How does a small helical protein cover a patch of aliphatic and aromatic side chains while also accommodating the charged groups beside it? That is the problem posed by this site on an ArnR1-like winged helix-turn-helix domain-containing protein from the TACK group, where helices and loops mix greasy surface with acids and lysines. The binder is an 82-residue minibinder.

Target sequence: MTSKMSSSKPDLYVVARIIKSLKEKNNVNKTSLATSTGLAYDKLIKYLDWMSKKGFIIFDDNCSVVLTEKGSEAYDELVRWIMKHVGQLKFPRLRAKT

Starting binder: MSEAERRRLRRIARRFLERLNRAYQRSESDEEALRAFRRMRRAIKKGTPAGRIKISLIRVFLRFMMGLSEEEIEAFEAEAEQ

This is the structural model for those sequences.
């Protein structure tokens, strides 16, 4: 599968990792979030744009990423179900751009 | 329930969630993804612990990755029961 074809839809595991990181931290900026999630910055920005459009996050005046009520509910249901029934959260393998 | 059965159910859940994720990522539209999920939902054997977990995973995916309302999820389930 080419990485260009697969990038049109977000990966559930990546979304779950971002929400988990935001739930566990205060005053999270994009740079620290990239570090904590292990995502390349450009890829993180695409995910945050998608999550903003879905209403999971907003950006405040300091460029911090903030979970909305919907984002907090997503953590409680999505991440909890994954941990309970799957037993792990991991980032999907990022495909090389070759 | 036994530890062995718990491990079995976790493996089933993991593999099924991976299937949902791949189907979603491969689809070119939300409508295509929903058609794939409906086919997967219809194939689930109801009344088993594994089946209940799979149904729950589909519902979670529909709600948070695809943005369906509770009413839309109920309609999805009703269609799968036909």

Every structure and binding effect here is a computer prediction, not a measurement. Each mutant carries a substitution in the binder and is compared with the reference, the best design so far, which at first is the starting binder.

## Mutant 1: R14H

What is the predicted binding outcome of R14H? No meaningful shift. Arg14, in the binder's first helix, rests against target Val86, and histidine does the same. That contact does not seem to need arginine's length or charge.

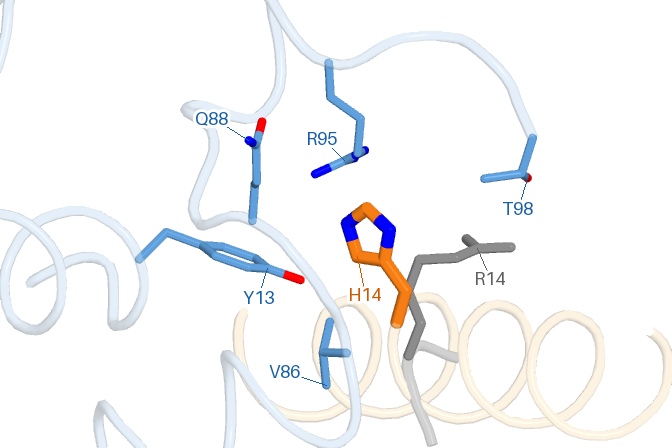
R14H near target Tyr13, Val86 and Gln88, with the old side chain gray, the new one orange and target residues blue. Only one of the repeated predictions is pictured each time, with dashes for its possible hydrogen bonds; only those that persist from model to model count as bonds in the text.

## Mutant 2: R10I

Is R10I predicted to improve on the reference? No, it is a step backward. Arg10, also in the first helix, reaches target Val86, whereas isoleucine finds no lasting contact with the target. The shorter, branched side chain probably cannot span the gap, and Arg10 stays.

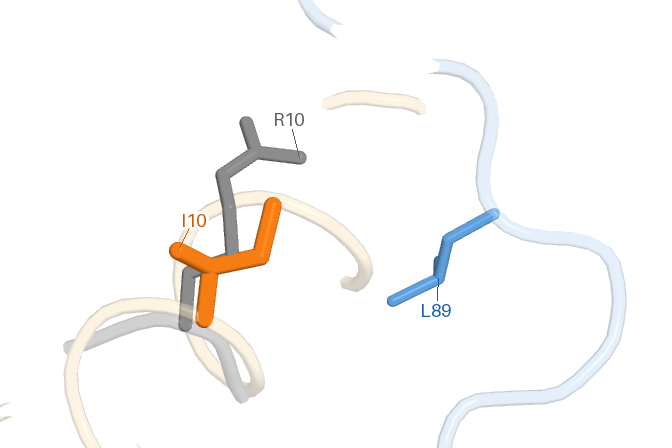
R10I and target Leu89, with the old binder laid onto the new pose.

## Mutant 3: S29Q

What is the computed effect of S29Q on binding? Neutral. Serine and glutamine at this binder loop position both only graze target Lys9. Binder Ser27 gains a hydrogen bond to that lysine, but with no evident benefit.

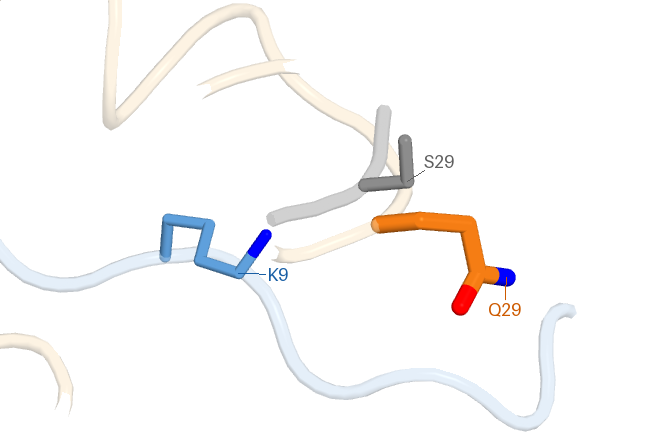
S29Q beside target Lys9.

## Mutant 4: I53T

Is the I53T mutant expected to bind more strongly than the reference? No, it is equivalent. Ile53, in the binder's third helix, only brushes target His85, and threonine lies just as lightly against target Trp81 and His85. With so little contact, there may be little for a smaller, more polar residue to lose.

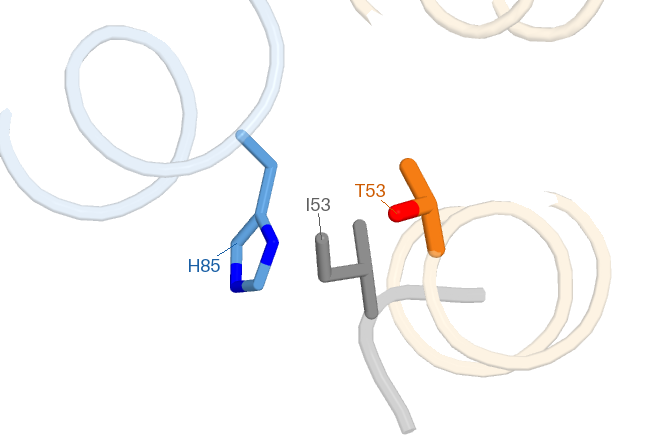
I53T beside target His85.

## Mutant 5: Y24E

Up, down or flat: where does predicted binding go after Y24E? Down. Tyr24 in the binder's first helix lies against target Lys9 and Pro10, while glutamate hardly reaches the proline. Binder Leu17, Glu18 and Gln25 also lose their respective contacts with target Ile82, Tyr13 and Asp11, although binder Arg63 gains a salt bridge to target Glu73.

An acid near a lysine looks attractive, but no salt bridge forms between them. The aromatic ring probably suits the nonpolar faces of proline and the lysine stem better, and Tyr24 is retained.

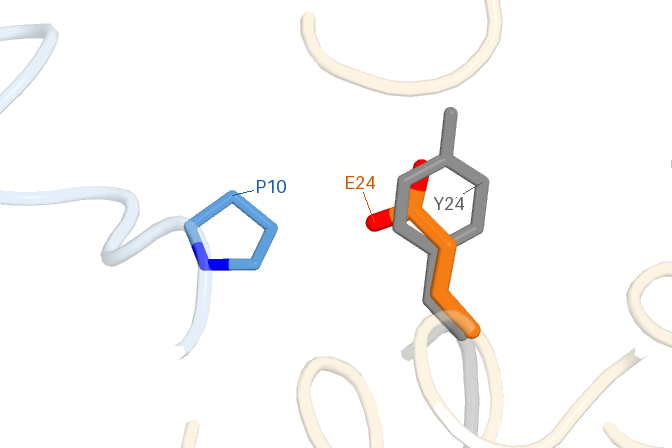
Y24E and target Pro10, with the old binder superimposed on the new pose.

## Mutant 6: Q25R

What does Q25R bring to modelled binding? An improvement. Gln25 in the binder's first helix simply sits against target Asp11. Arginine keeps that contact, adds a salt bridge to the same aspartate and extends over target Pro10. Complementary charge on a long side chain is the likely advantage. Q25R is carried forward in the new reference.

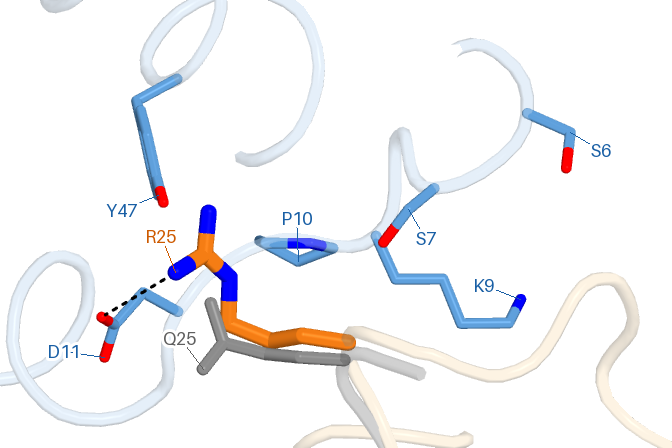
Q25R among target residues including Lys9, Pro10 and Asp11.

## Mutant 7: R14Y

Does R14Y improve on the reference in predicted binding? No, it is on par. The first-helix arginine's contact with target Val86 gives way to glancing contacts with target Tyr13 and Pro92. The binder's third helix adjusts too: Ile53 meets target His85, Arg63 meets target Glu77, and Phe64 trades target Glu77 for Val15. Gains and losses appear to cancel, and Arg14 remains.

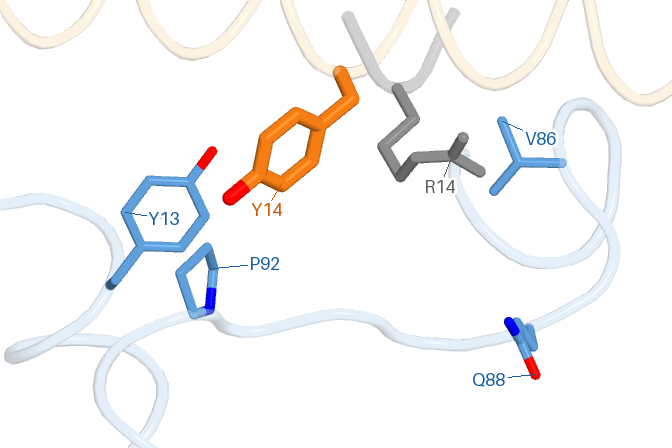
R14Y with target Tyr13, Val86, Gln88 and Pro92.

## Mutant 8: R25W

What is the predicted effect of R25W on binding? Strongly negative. Tryptophan at this first-helix position spreads along the target loop from Ser6 to Asp11, touching more of it than arginine does, but the salt bridge to Asp11 disappears. Broader coverage of this largely polar loop seems a poor exchange for a matched charge, so Arg25 is kept.

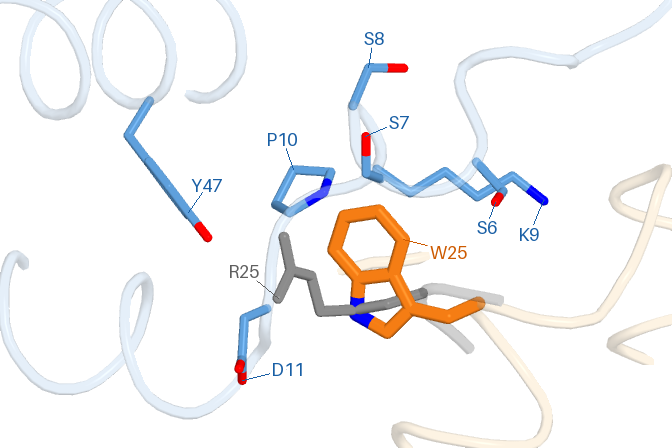
R25W alongside target Ser6 through Asp11 and Tyr47.

## Mutant 9: L17F

Is the L17F mutant modelled as a stronger binder than the reference? No, weaker. Leu17 in the binder's first helix nestles among target Leu12, Tyr13 and Ile82, and phenylalanine has the same partners. Elsewhere, binder Glu18 leaves target Tyr13 and binder Met65 leaves target Pro10, while binder Phe64 picks up target Glu73. The rigid ring may push neighbouring side chains out of place.

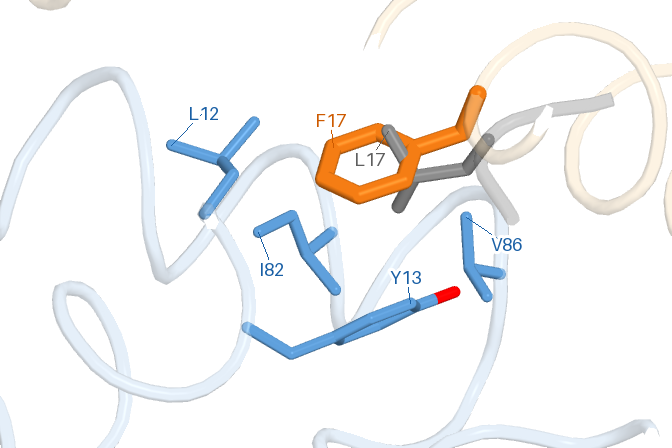
L17F with target Leu12, Tyr13, Ile82 and Val86.

## Mutant 10: E28R

Is computed binding up, down or flat after E28R? Flat. Glu28, in a binder loop, only skims target Ser6, and arginine has no consistent partner. Binder Asn21 loses its packing against target Asp11 without apparent cost. Reversing a charge seems to matter little at this fringe of the interface.

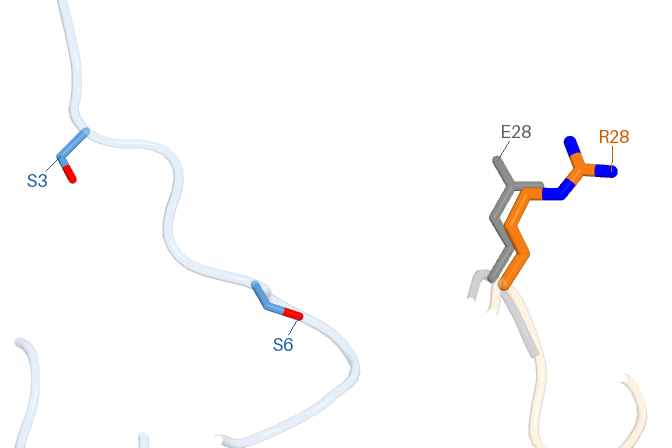
E28R with target Ser3 and Ser6.

## Mutant 11: M65I

What is the expected binding outcome of M65I? A large reduction. Met65, in the binder's third helix, fits into a hydrophobic cluster formed by target Pro10, Leu12, Val15 and Trp50. With isoleucine, the complex cannot be modelled reliably, so there are no new contacts to interpret. One plausible reading is that the cluster needs methionine's flexible reach, which a side chain branched close to the backbone lacks. Met65 stays.

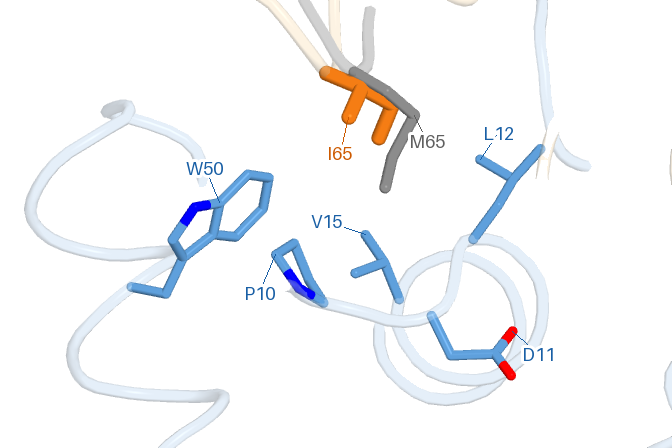
M65I with target Pro10, Asp11, Leu12, Val15 and Trp50.

## Mutant 12: L57A

Is L57A predicted to improve on the reference? Yes, and by a wide margin. Both leucine and alanine at this third-helix position touch target Trp81, so the contact changes lie elsewhere. Binder Ala13 and Ile53 now meet target His85, and binder Leu17 reaches target Trp81. In exchange, binder Leu17, Asn21 and Ser56 stop packing against target Tyr13, Asp11 and Trp81, respectively.

Removing bulk probably lets the binder's helices settle more closely around the target's tryptophan and histidine. L57A joins Q25R in the reference.

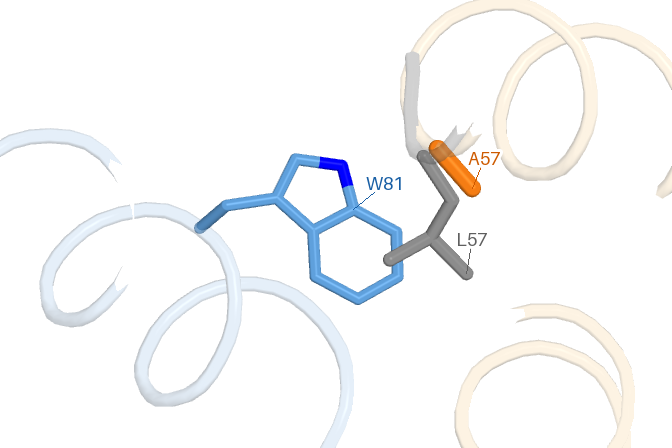
L57A beside target Trp81.

## Mutant 13: I53Y

What effect does I53Y have on modelled binding? A sharply negative one. Tyrosine keeps the third-helix isoleucine's contact with target His85, but binder Arg10, Ala13 and Val60 part from target Val86, His85 and Glu77, respectively. New contacts from binder Leu17, Ser56 and Arg63 to target Tyr13, Trp81 and Glu73, the last a salt bridge, do not compensate. Since the smaller threonine is tolerated in an earlier background, excess bulk is the likely trouble. Ile53 is retained.

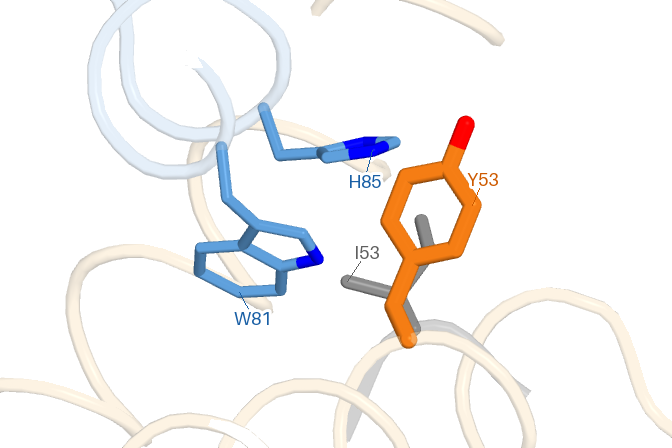
I53Y with target Trp81 and His85.

## Mutant 14: N21R

Does N21R make a stronger predicted binder than the reference? No, an equivalent one. Asn21 in the binder's first helix hydrogen-bonds to target Asp11 and to the backbone of target Leu12, against which it also rests. Arginine instead forms a salt bridge with that aspartate and leans on target Tyr13, while binder Arg25 slips off target Pro10. One polar arrangement apparently replaces another of similar worth, and Asn21 stays.

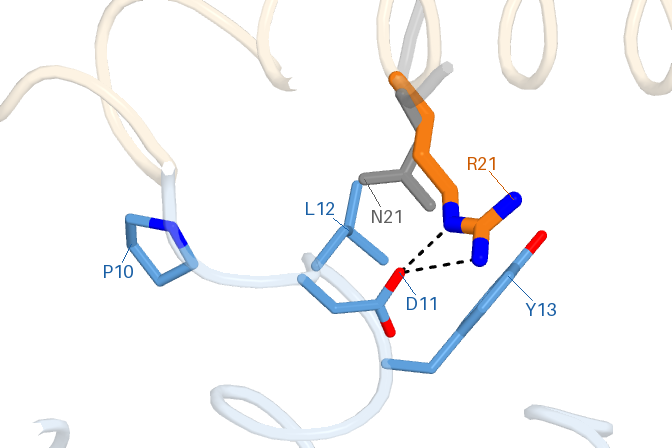
N21R with target Pro10, Asp11, Leu12 and Tyr13.

## Mutant 15: V60A

Up, down or flat: how does binding compute after V60A? Flat. Val60 in the binder's third helix touches target Glu77, Leu78 and Trp81. Alanine keeps only the tryptophan, and binder Asn21 regains its packing against target Asp11. Valine's extra contacts appear to be dispensable or offset, and the reference is unchanged.

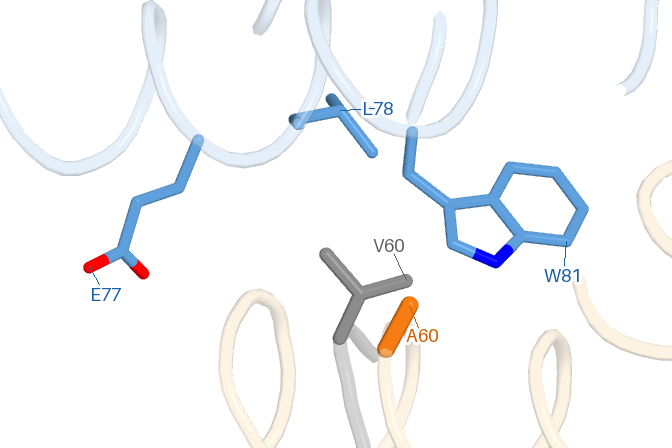
V60A with target Glu77, Leu78 and Trp81.

## Mutant 16: L17F with Ala57

What is the predicted outcome of L17F now that the binder carries Ala57? A large reduction in binding. Here the first-helix leucine contacts target Leu12 and Trp81, and phenylalanine adds target Ile82. However, binder Glu18 again loses target Tyr13, and binder Val60 and Arg63 no longer lie against target Glu77. In both backgrounds, the ring seems to be accommodated at its neighbours' expense.

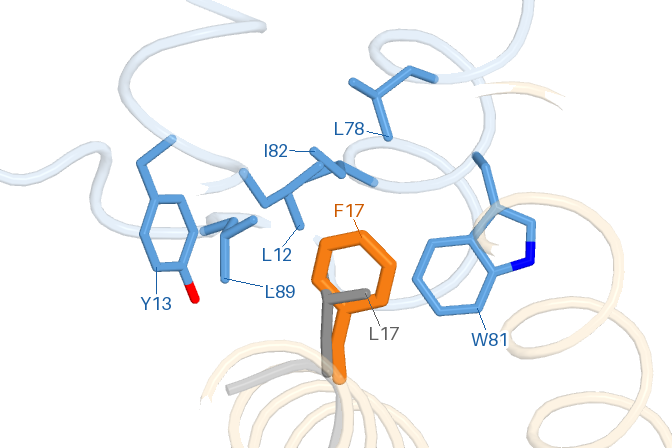
L17F among target residues including Leu12, Tyr13, Trp81 and Ile82.

## Mutant 17: E18D

Is E18D expected to bind better than the reference? Yes, it is an improvement. Glu18 in the binder's first helix rests on target Tyr13, and aspartate adds a hydrogen bond to that contact. Binder Leu17 also regains the tyrosine, and binder Ile53 and Ser56 close onto target Trp81. Binder Val60 and Arg63 give up packing against target Glu77, as does binder Phe64 against target Leu12.

The charge is unchanged, so the shorter side chain probably places its carboxylate better. E18D enters the reference alongside Q25R and L57A.

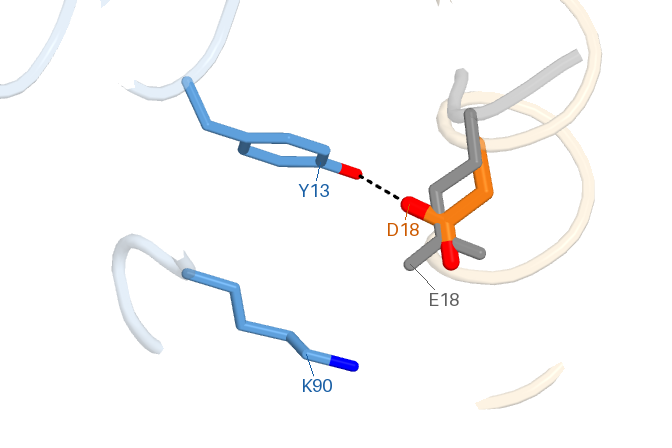
E18D with target Tyr13 and Lys90.

## Mutant 18: V60I

What is the predicted effect of V60I on binding? Neutral. Isoleucine at this third-helix position meets target Leu78 and Trp81 just as valine does, while binder Ser56 loses its packing against the tryptophan. Together with the alanine result, this suggests some latitude in size here. Val60 remains.

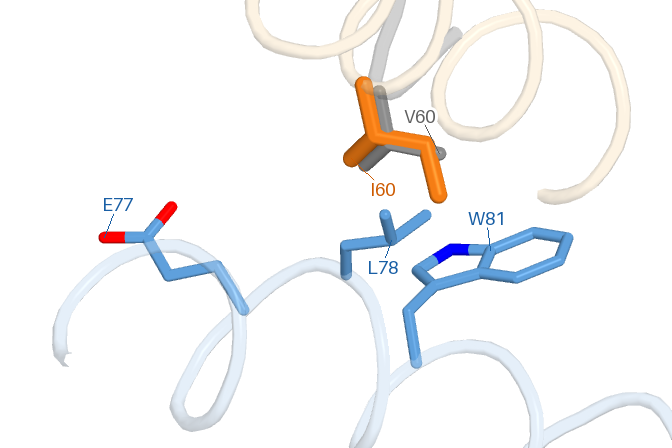
V60I with target Glu77, Leu78 and Trp81.

## Mutant 19: L17M

Is the L17M mutant computed to bind more strongly than the reference? No, about equally. Methionine in the binder's first helix keeps leucine's contacts with target Leu12, Tyr13 and Trp81 but misses Ile82, and binder Ser56 no longer rests on target Trp81. A flexible aliphatic chain can presumably adapt where phenylalanine's ring cannot. Leu17 stays.

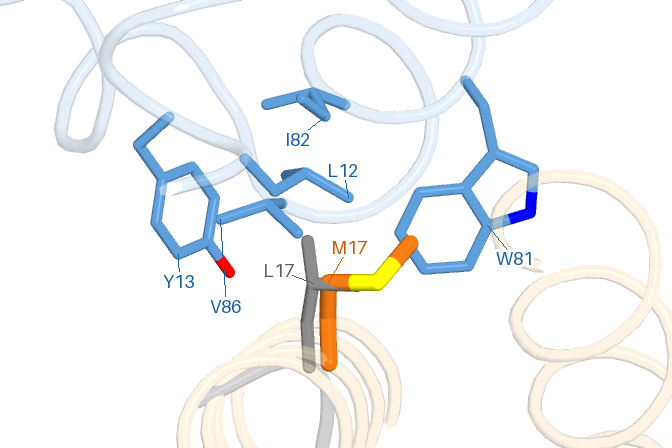
L17M with target Leu12, Tyr13, Trp81, Ile82 and Val86.

## What the target wants

The best design overall combines E18D, Q25R and L57A. It is predicted to bind far better than the starting binder, and its interface is modelled with confidence.

Final binder: MSEAERRRLRRIARRFLDRLNRAYRRSESDEEALRAFRRMRRAIKKGTPAGRIKISAIRVFLRFMMGLSEEEIEAFEAEAEQ

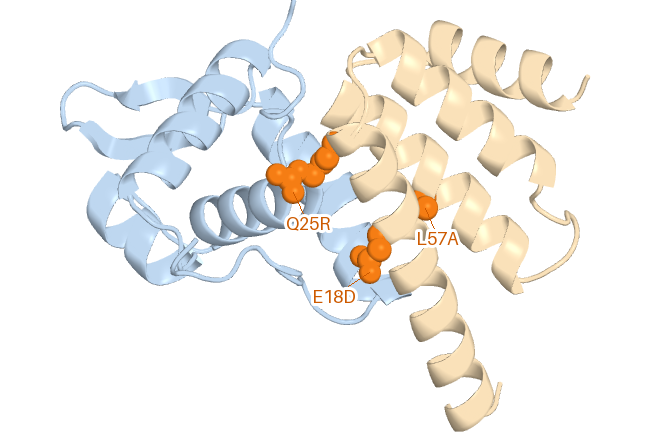
The final complex, with the target pale blue, the binder pale orange and the side chains that differ from the start as orange spheres.

Along the target's Lys9 to Tyr13 stretch, the predictions favor well-placed polar groups beside an aromatic ring. Binder Arg25 pairs with target Asp11, the short acid Asp18 hydrogen-bonds to target Tyr13, and Tyr24 covers target Lys9 and Pro10. Binder position 21 can engage target Asp11 with either asparagine or arginine.

For the hydrophobic surface, they favor methionine at binder position 65, reaching target Pro10, Leu12, Val15 and Trp50, and leucine or methionine at position 17. Near target Trp81 and His85 they favor modest bulk, with alanine at binder position 57 and a residue such as isoleucine at 53. Binder Phe61 and Phe64 add packing, and Asp30 and Arg63 form salt bridges to target Lys9 and Glu73, though no mutant tests these positions. Binder positions 14, 28, 29 and 60 tolerate the substitutions tried.

The predictions argue against large rings at binder positions 17, 25 and 53, glutamate in place of Tyr24, and isoleucine in place of the longer Arg10 or Met65. At this site they favor a side chain of suitable shape and charge over one that merely touches more of the target.